A tryptophan on a helix is the landmark of this site on NADH-quinone oxidoreductase subunit C from Cystobacterineae, where it lies among other aromatic residues and several arginines. The binder is a helical minibinder of 74 residues. Every structure here is predicted, and every verdict on binding is drawn from those predictions, with no measurement behind it.

Target (possibly one domain of the protein): MSKAVIAALVERFPDAVHAPYEGVGGDDCAFVERSRIVDVCRFLKEDPALAFNMAPYITAVDYLGATPRFEVVYNLLSTVHNKRVRLRVKVPEGPEGVVPSVTSLWRGADWFERYCWDMYGIPFSGHPDMRRLLMYDEFEGHPLRKDYPLRGRQPLVAEREVHDIFRGPGPASRD

Starting binder: SELEEGMTAIMELIVNGNTKEAVKKAKEEFPEYASDFPEMFKIFYRIAKAYKKAGKSKEELRAYLQDFIDDMFN

The predicted pose of the binder on its target:
């Protein structure tokens, strides 16, 4: 039954799991309250009938113009039961837009949460080492935000060309 | 697992600069992840591009991506 996972979630977490639906292509989907994402994910991983042992993909979506502005999207997989579920977490713009980290459950989430921070500016509380994944440390802004300037003022990667003077821990010449 | 072995093989294509072939192969062999692959491979592609710009070796890129695969499956 393609919706058995979502039904179990709505039954177990009626206050935290909302609006179950079948996505395009038949995906089991639901929204989850931001503050409850770790509890929901722990249940998915630790219940033997579910055994969601992988988070193969976590990303974000920028709905510029909407409130809340962002979503974090969790694509979860049970290789034990061959089951999939997609969880969507609404994230407001600004200082309240912090998502509890699921790195305690899946080590691979480390990489995807850093990706969301780097590209969209969504921080994850409890993440062991929240830092950019792709952009260099001095990079300003979050390049996958829809309001990121179209005419880039910064390269997407460090400007360490073969012959460039690199600004490692030495004398950085910038403000 | 078959998924882990397949992802490792696709990672090798990315390491060797065959990114279009990697995307094609991933969609053909793992269609259940087709909606997810564009985002995953954007990460891989951007890492590969950054490593080339920084003058890092293919071996360094391979090690980095292997760590990612290992974390995904362990």
């Amino acid at each position: 039954m393609s919706k058995a996972v979502i039904a179990a979630l709505v039954e177990r977490f009626p206050d935290a799991v909302h609006a179950p639906y079948e996505g395009v292509g038949g995906d089991d989907c639901a929204f989850v309250e931001r503050s409850r994402i770790v509890d929901v994910c722990r249940f998915l991983k630790e219940d033997p009938a579910l055994a969601f042992n992988m988070a193969p993909y976590i990303t974000a979506v920028d709905y510029l113009g909407a409130t809340p502005r962002f979503e974090v999207v969790y694509n979860l997989l049970s290789t034990v039961h061959n089951k999939r579920v997609r969880l969507r977490v609404k994230v407001p713009e600004g200082p309240e837009g912090v998502v509890p980290s699921v790195t305690s459950l899946w080590r691979g989430a480390d990489w995807f949460e850093r990706y969301c921070w780097d590209m969209y500016g969504i921080p994850f509380s409890g993440h062991p080492d929240m830092r950019r994944l792709l952009m260099y440390d001095e990079f300003e802004g979050h390049p996958l935000r829809k309001d990121y300037p179209l005419r880039g003022r910064q390269p997407l990667v460090a400007e360490r060309e073969v012959h460039d003077i690199f600004r490692g821990p030495g004398p950085a010449s910038r403000d | 697992s078959e998924l882990e072995e397949g992802m490792t093989a696709i990672m090798e294509l990315i390491v060797n600069g065959n990114t279009k072939e990697a995307v094609k192969k991933a969609k053909e062999e793992f269609p259940e992840y087709a909606s997810d692959f564009p985002e995953m491979f954007k990460i891989f592609y951007r890492i590969a591009k950054a490593y080339k710009k920084a003058g890092k070796s293919k071996e360094e890129l391979r090690a980095y991506l292997q760590d990612f695969i290992d974390d995904m499956f362990n």

At the outset, binder helix 4 lies against that tryptophan, target W111. Helix 3 runs past target Y57, F112, Y115 and L134, and the loop before it reaches target L77 and R84. Each mutant changes the binder and is compared with the working design, the best one so far.

What does A50S, in helix 3, do to the starting binder?

Result: Predicted affinity is higher, and A50S is kept. The alanine only grazes target V157, whereas the serine rests against target F166. The binder also repositions: its F37 gains target M54 and P56 and its D36 settles against target R84, while its I47 and K53 leave target L134 and V157. The benefit may come from this new seating as much as from the hydroxyl.

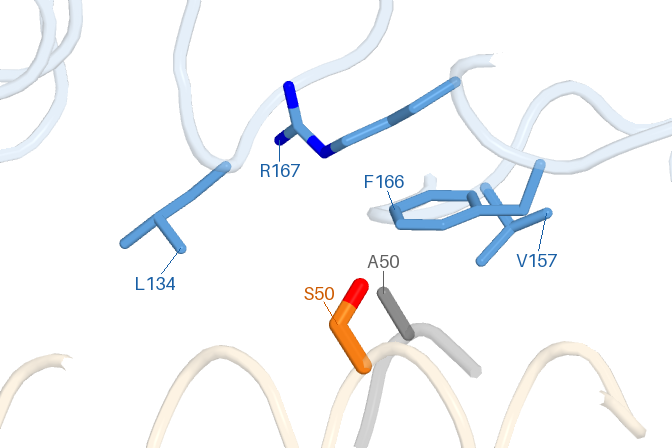
A50S near target L134, V157, F166 and R167, with the old side chain gray, the new one orange and target residues blue. Throughout, dashed lines are the polar contacts of just the one model drawn; some don't hold up in repeat predictions, and the text doesn't count them.

How does D71S, in helix 4, compare?

Result: The modelled interface deteriorates sharply, and the mutant is dropped. The aspartate forms a salt bridge with target R107 and hydrogen bonds to target W111 and, backbone to backbone, G108. Serine merely brushes target W111 and R174, and the binder shifts. A shorter, uncharged side chain apparently cannot sustain this network.

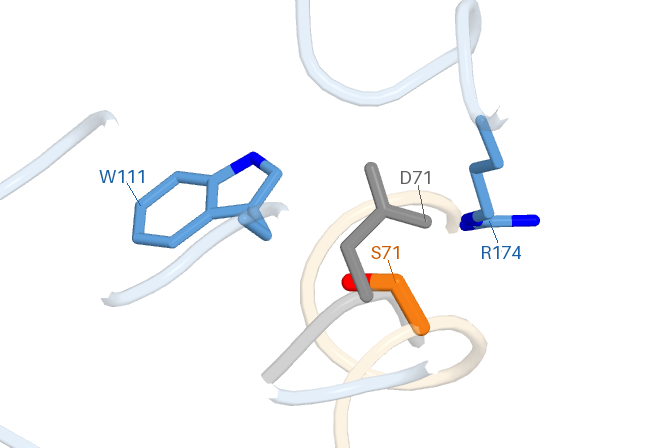
D71S with target W111 and R174, the old binder laid onto the new pose.

What happens with Y64I, also in helix 4?

Result: It is predicted to be severely damaging and is discarded. The tyrosine lies against target W111, but the isoleucine mutant cannot be placed reliably on the target, so its contacts are unknown. A branched aliphatic group may be a poor substitute for a flat ring beside the tryptophan.

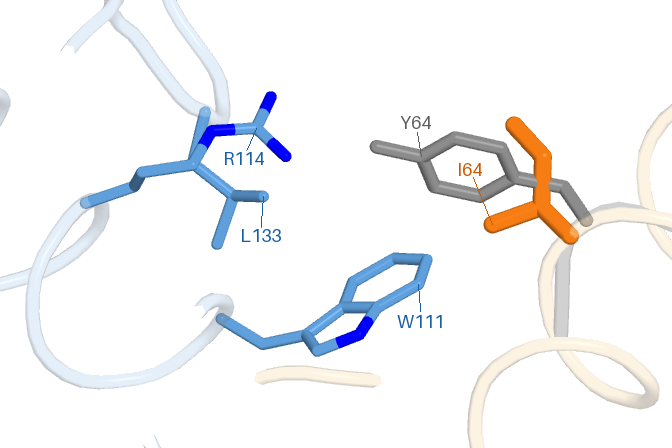
Y64I laid onto the earlier design's pose, with target W111, R114 and L133.

What follows from R46L, in helix 3?

Result: The modelled interface improves, and R46L joins the working design. The arginine hydrogen-bonds to target Y115 and leans on L134. Leucine gives up that bond but touches both target L134 and L156, plausibly a better match for these nonpolar neighbours. As the binder moves, its S50 gains a hydrogen bond to the backbone of target L134 and its M40 meets target P56, though its F37 loses target M54 and P56.

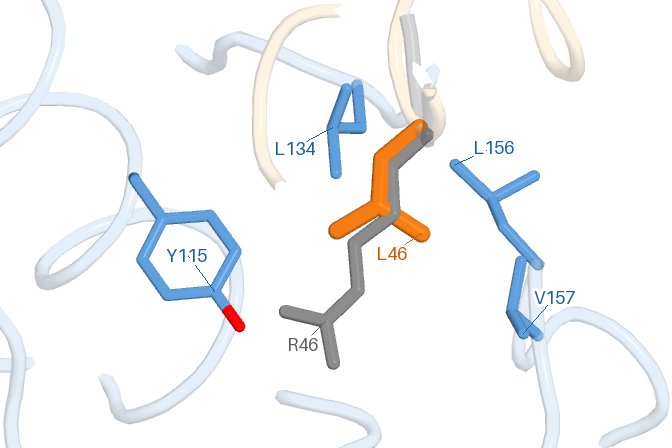
R46L with target Y115, L134, L156 and V157, the old binder laid onto the new pose.

Does reversing a charge in helix 2 with K27D matter?

Result: The mutation is predicted to be tolerated, with no clear gain, and is not adopted. The lysine is barely within reach of target R167, and the aspartate finds no lasting partner. Opposite charges probably offer little this far out on the rim.

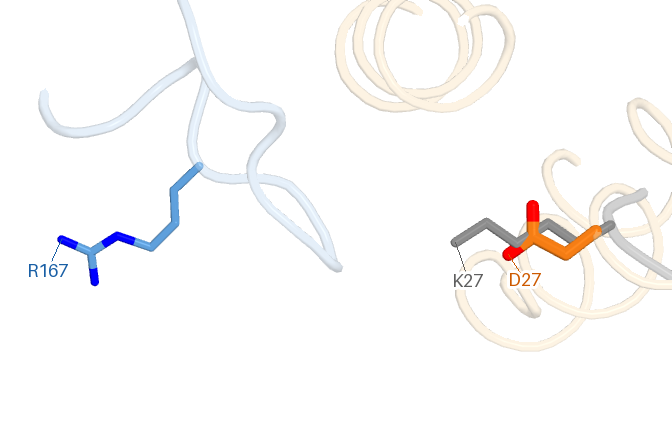
K27D beside target R167.

What is the effect of Y33A, in the loop before helix 3?

Result: Predicted affinity is lower, so the tyrosine stays. Its ring covers target L77 and T79, which alanine does not reach. New contacts elsewhere, including binder M40 with target F112, evidently fail to compensate.

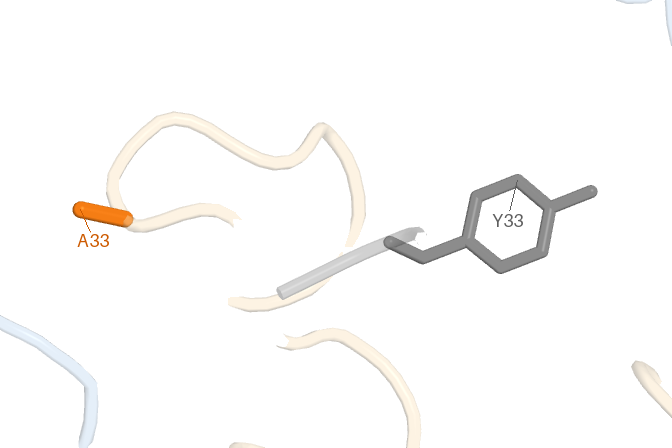
Y33A, the old binder laid onto the new pose, with no target residue close enough to draw.

How does F41M, in helix 3, fare?

Result: It is predicted to be harmful and is set aside. The phenylalanine meets target F166, while methionine makes no consistent contact with the target. Both are hydrophobic, which suggests that the ring's shape matters.

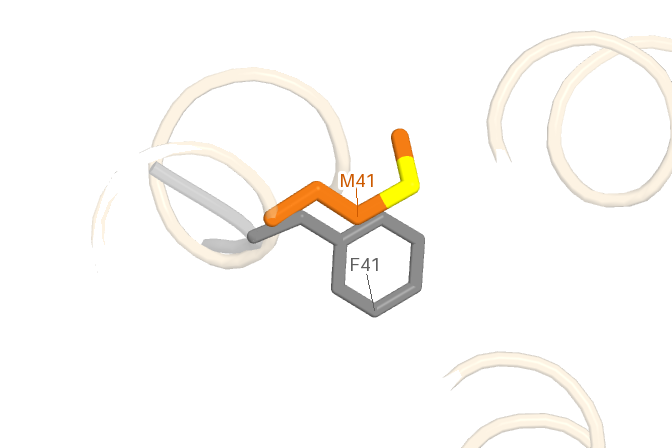
F41M, the old binder laid onto the new pose, with no target residue near enough to show.

What about a small polar residue in the loop, Y33S?

Result: Predicted affinity is much lower, and the mutant is rejected. Like alanine, serine loses target L77 and T79, and here binder E32 also loses its backbone hydrogen bond to target R84. Both mutants point to a need for bulk at position 33.

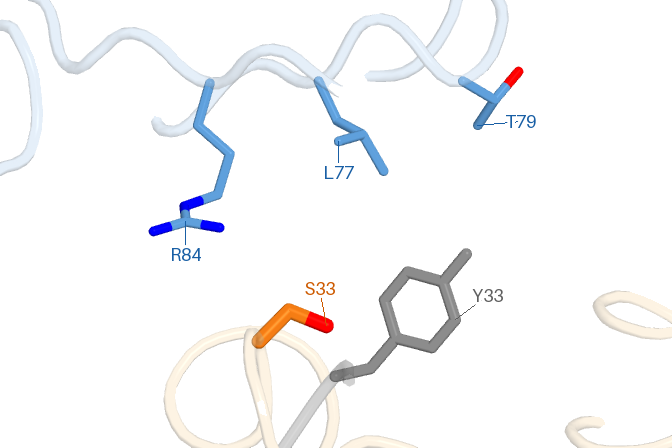
Y33S with target L77, T79 and R84.

Where does K42E, a charge reversal in helix 3, lead?

Result: The modelled interface deteriorates, and K42 is retained. The lysine touches target V162 but sits near the like charge of target R174. Glutamate forms a salt bridge with target R167 and contacts H163 and F166, which looks attractive in isolation. However, the binder shifts, its M40 leaves target P56 and its S50 loses the bond to target L134. These losses may outweigh the new charge pair.

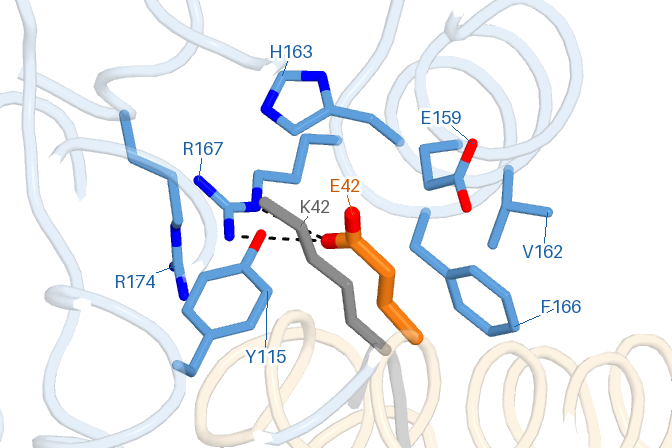
K42E among target residues including V162, H163, F166, R167 and R174.

What does F68M do in helix 4?

Result: It is predicted to be very damaging and is not kept. The phenylalanine touches both target W111 and F112, whereas methionine holds only W111. The broad ring seems necessary to span the two aromatic side chains.

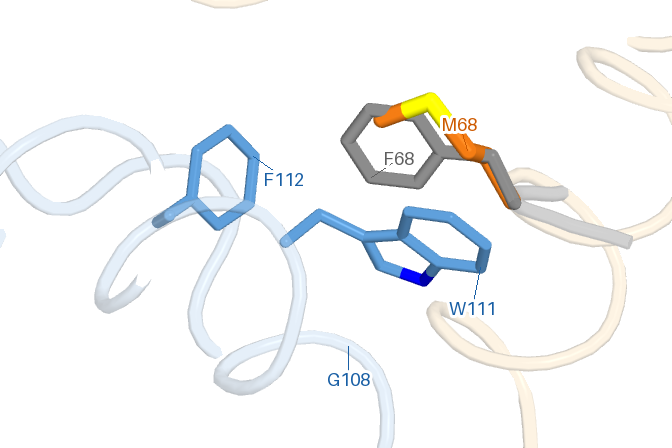
F68M with target G108, W111 and F112.

How does the design respond to K49I, in helix 3?

Result: Predicted affinity is essentially unchanged, and the working design stands. The lysine only skims target V157 and E161, and isoleucine has no regular partner. A hydrophobic residue presumably adds little where it has nothing to rest against.

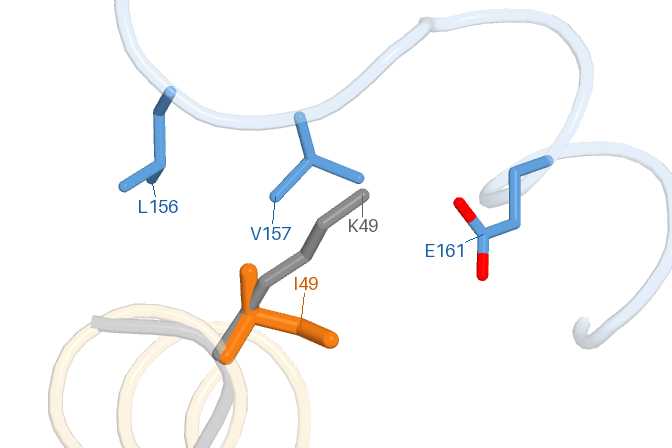
K49I near target L156, V157 and E161.

What comes of E39G, in helix 3?

Result: The modelled interface improves greatly, and E39G is carried forward. The glutamate lies against target Y57, which glycine hardly touches. The gains appear nearby: binder D36 settles against target L77 and R84, and binder F37 regains target M54, although binder M40 loses target P56. Glycine usually destabilizes a helix, but removing a long, charged side chain may let this stretch fit the target more snugly.

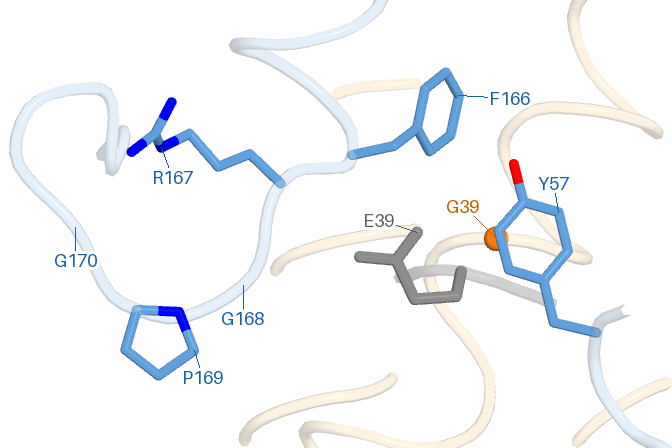
E39G with target Y57 and the stretch from F166 to G170.

With G39 in place, how does F68M fare?

Result: Predicted affinity is again far lower, and F68 remains. Methionine once more keeps target W111 and loses F112. Binder I43 picks up target W111 and L133, but binder F37 loses target M54 and P56, and binder D36 loses target L77. The same outcome in both backgrounds strengthens the case for the ring.

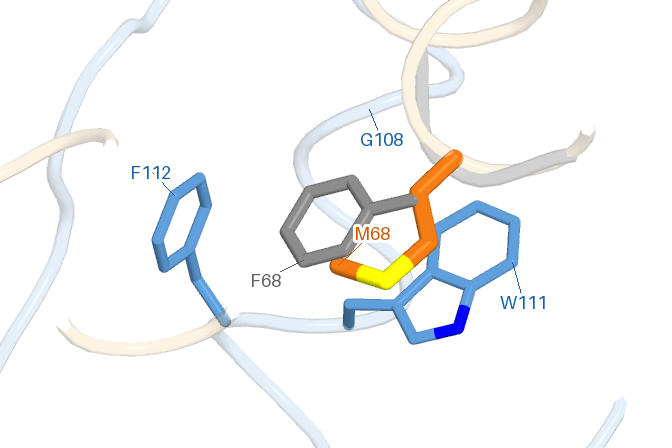
F68M in the G39 background, with target G108, W111 and F112.

What if glycine goes into another helix 3 position, K42G?

Result: This is predicted to be harmful, and the mutant is dropped. In the working design, the lysine now hydrogen-bonds to target Y57 and lies along V162 and F166. Glycine loses all of this. Since glutamate also does worse, lysine's long chain and amino tip together appear to suit the position.

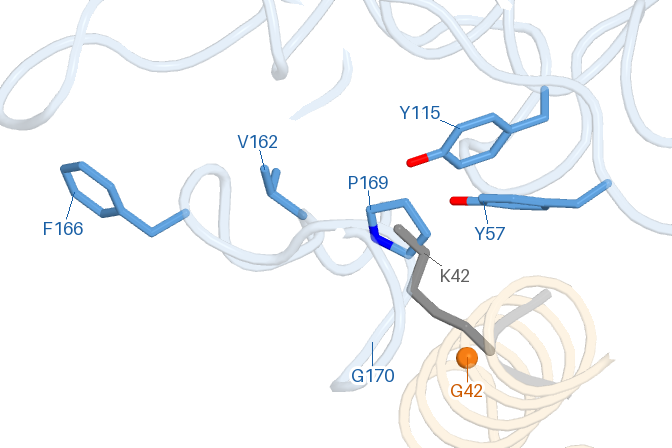
K42G with target residues including Y57, Y115, V162 and F166.

Does A26M, in helix 2, make a difference?

Result: It is predicted to be harmless but brings no clear benefit, and it is left out. Neither alanine nor methionine keeps in touch with the target, which probably explains the indifference.

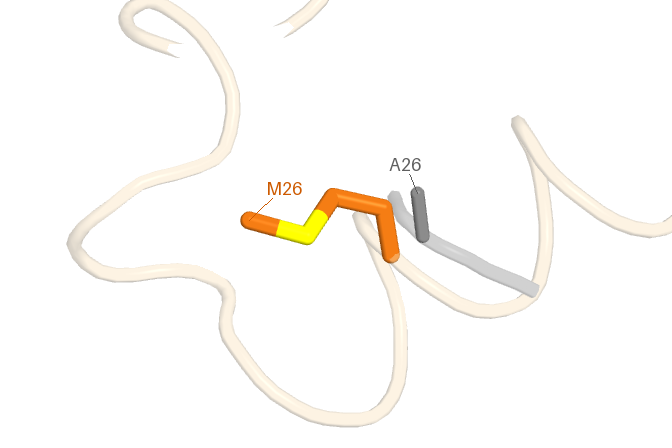
A26M, with no target residue close enough to draw.

The best design overall is A50S+R46L+E39G. Its predicted affinity is far higher than that of the starting binder, and its interface is modelled with confidence.

Final binder: SELEEGMTAIMELIVNGNTKEAVKKAKEEFPEYASDFPGMFKIFYLIAKSYKKAGKSKEELRAYLQDFIDDMFN

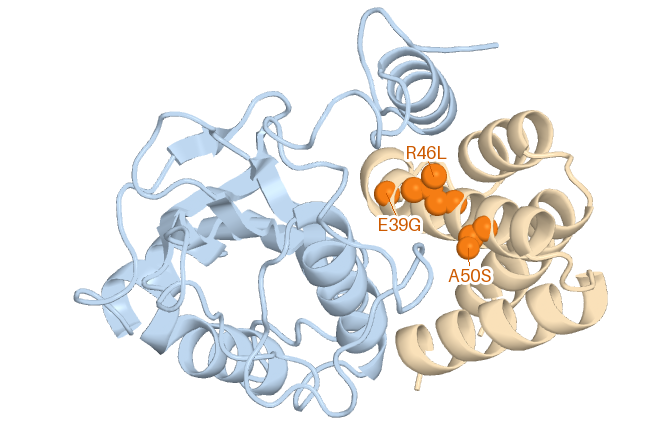
The whole final complex, with the target pale blue, the binder pale orange and the side chains that differ from the start as orange spheres.

For this target, the predictions favor a binder that surrounds target W111 from helix 4: an aromatic Y64 beside it, F68 spanning it and target F112, and an acidic D71 that bonds to both the tryptophan and target R107. Two further rings help, binder Y33 over target L77 and T79 and binder F41 against target F166.

Along binder helix 3, they favor a lysine at 42 reaching target Y57, V162 and F166, a nonpolar leucine at 46 against target L134, and a serine at 50 that can bond to the backbone of that same residue. At binder position 39, glycine is strongly preferred to glutamate, apparently to the benefit of neighbouring D36 and F37.

The changes to avoid are replacing those rings with small or aliphatic side chains, trading D71 for serine, and stripping away or reversing the charged side chain of K42, even for a new salt bridge. Binder positions 26, 27 and 49 make little or no contact, and the mutations tried there leave predicted affinity about where it was.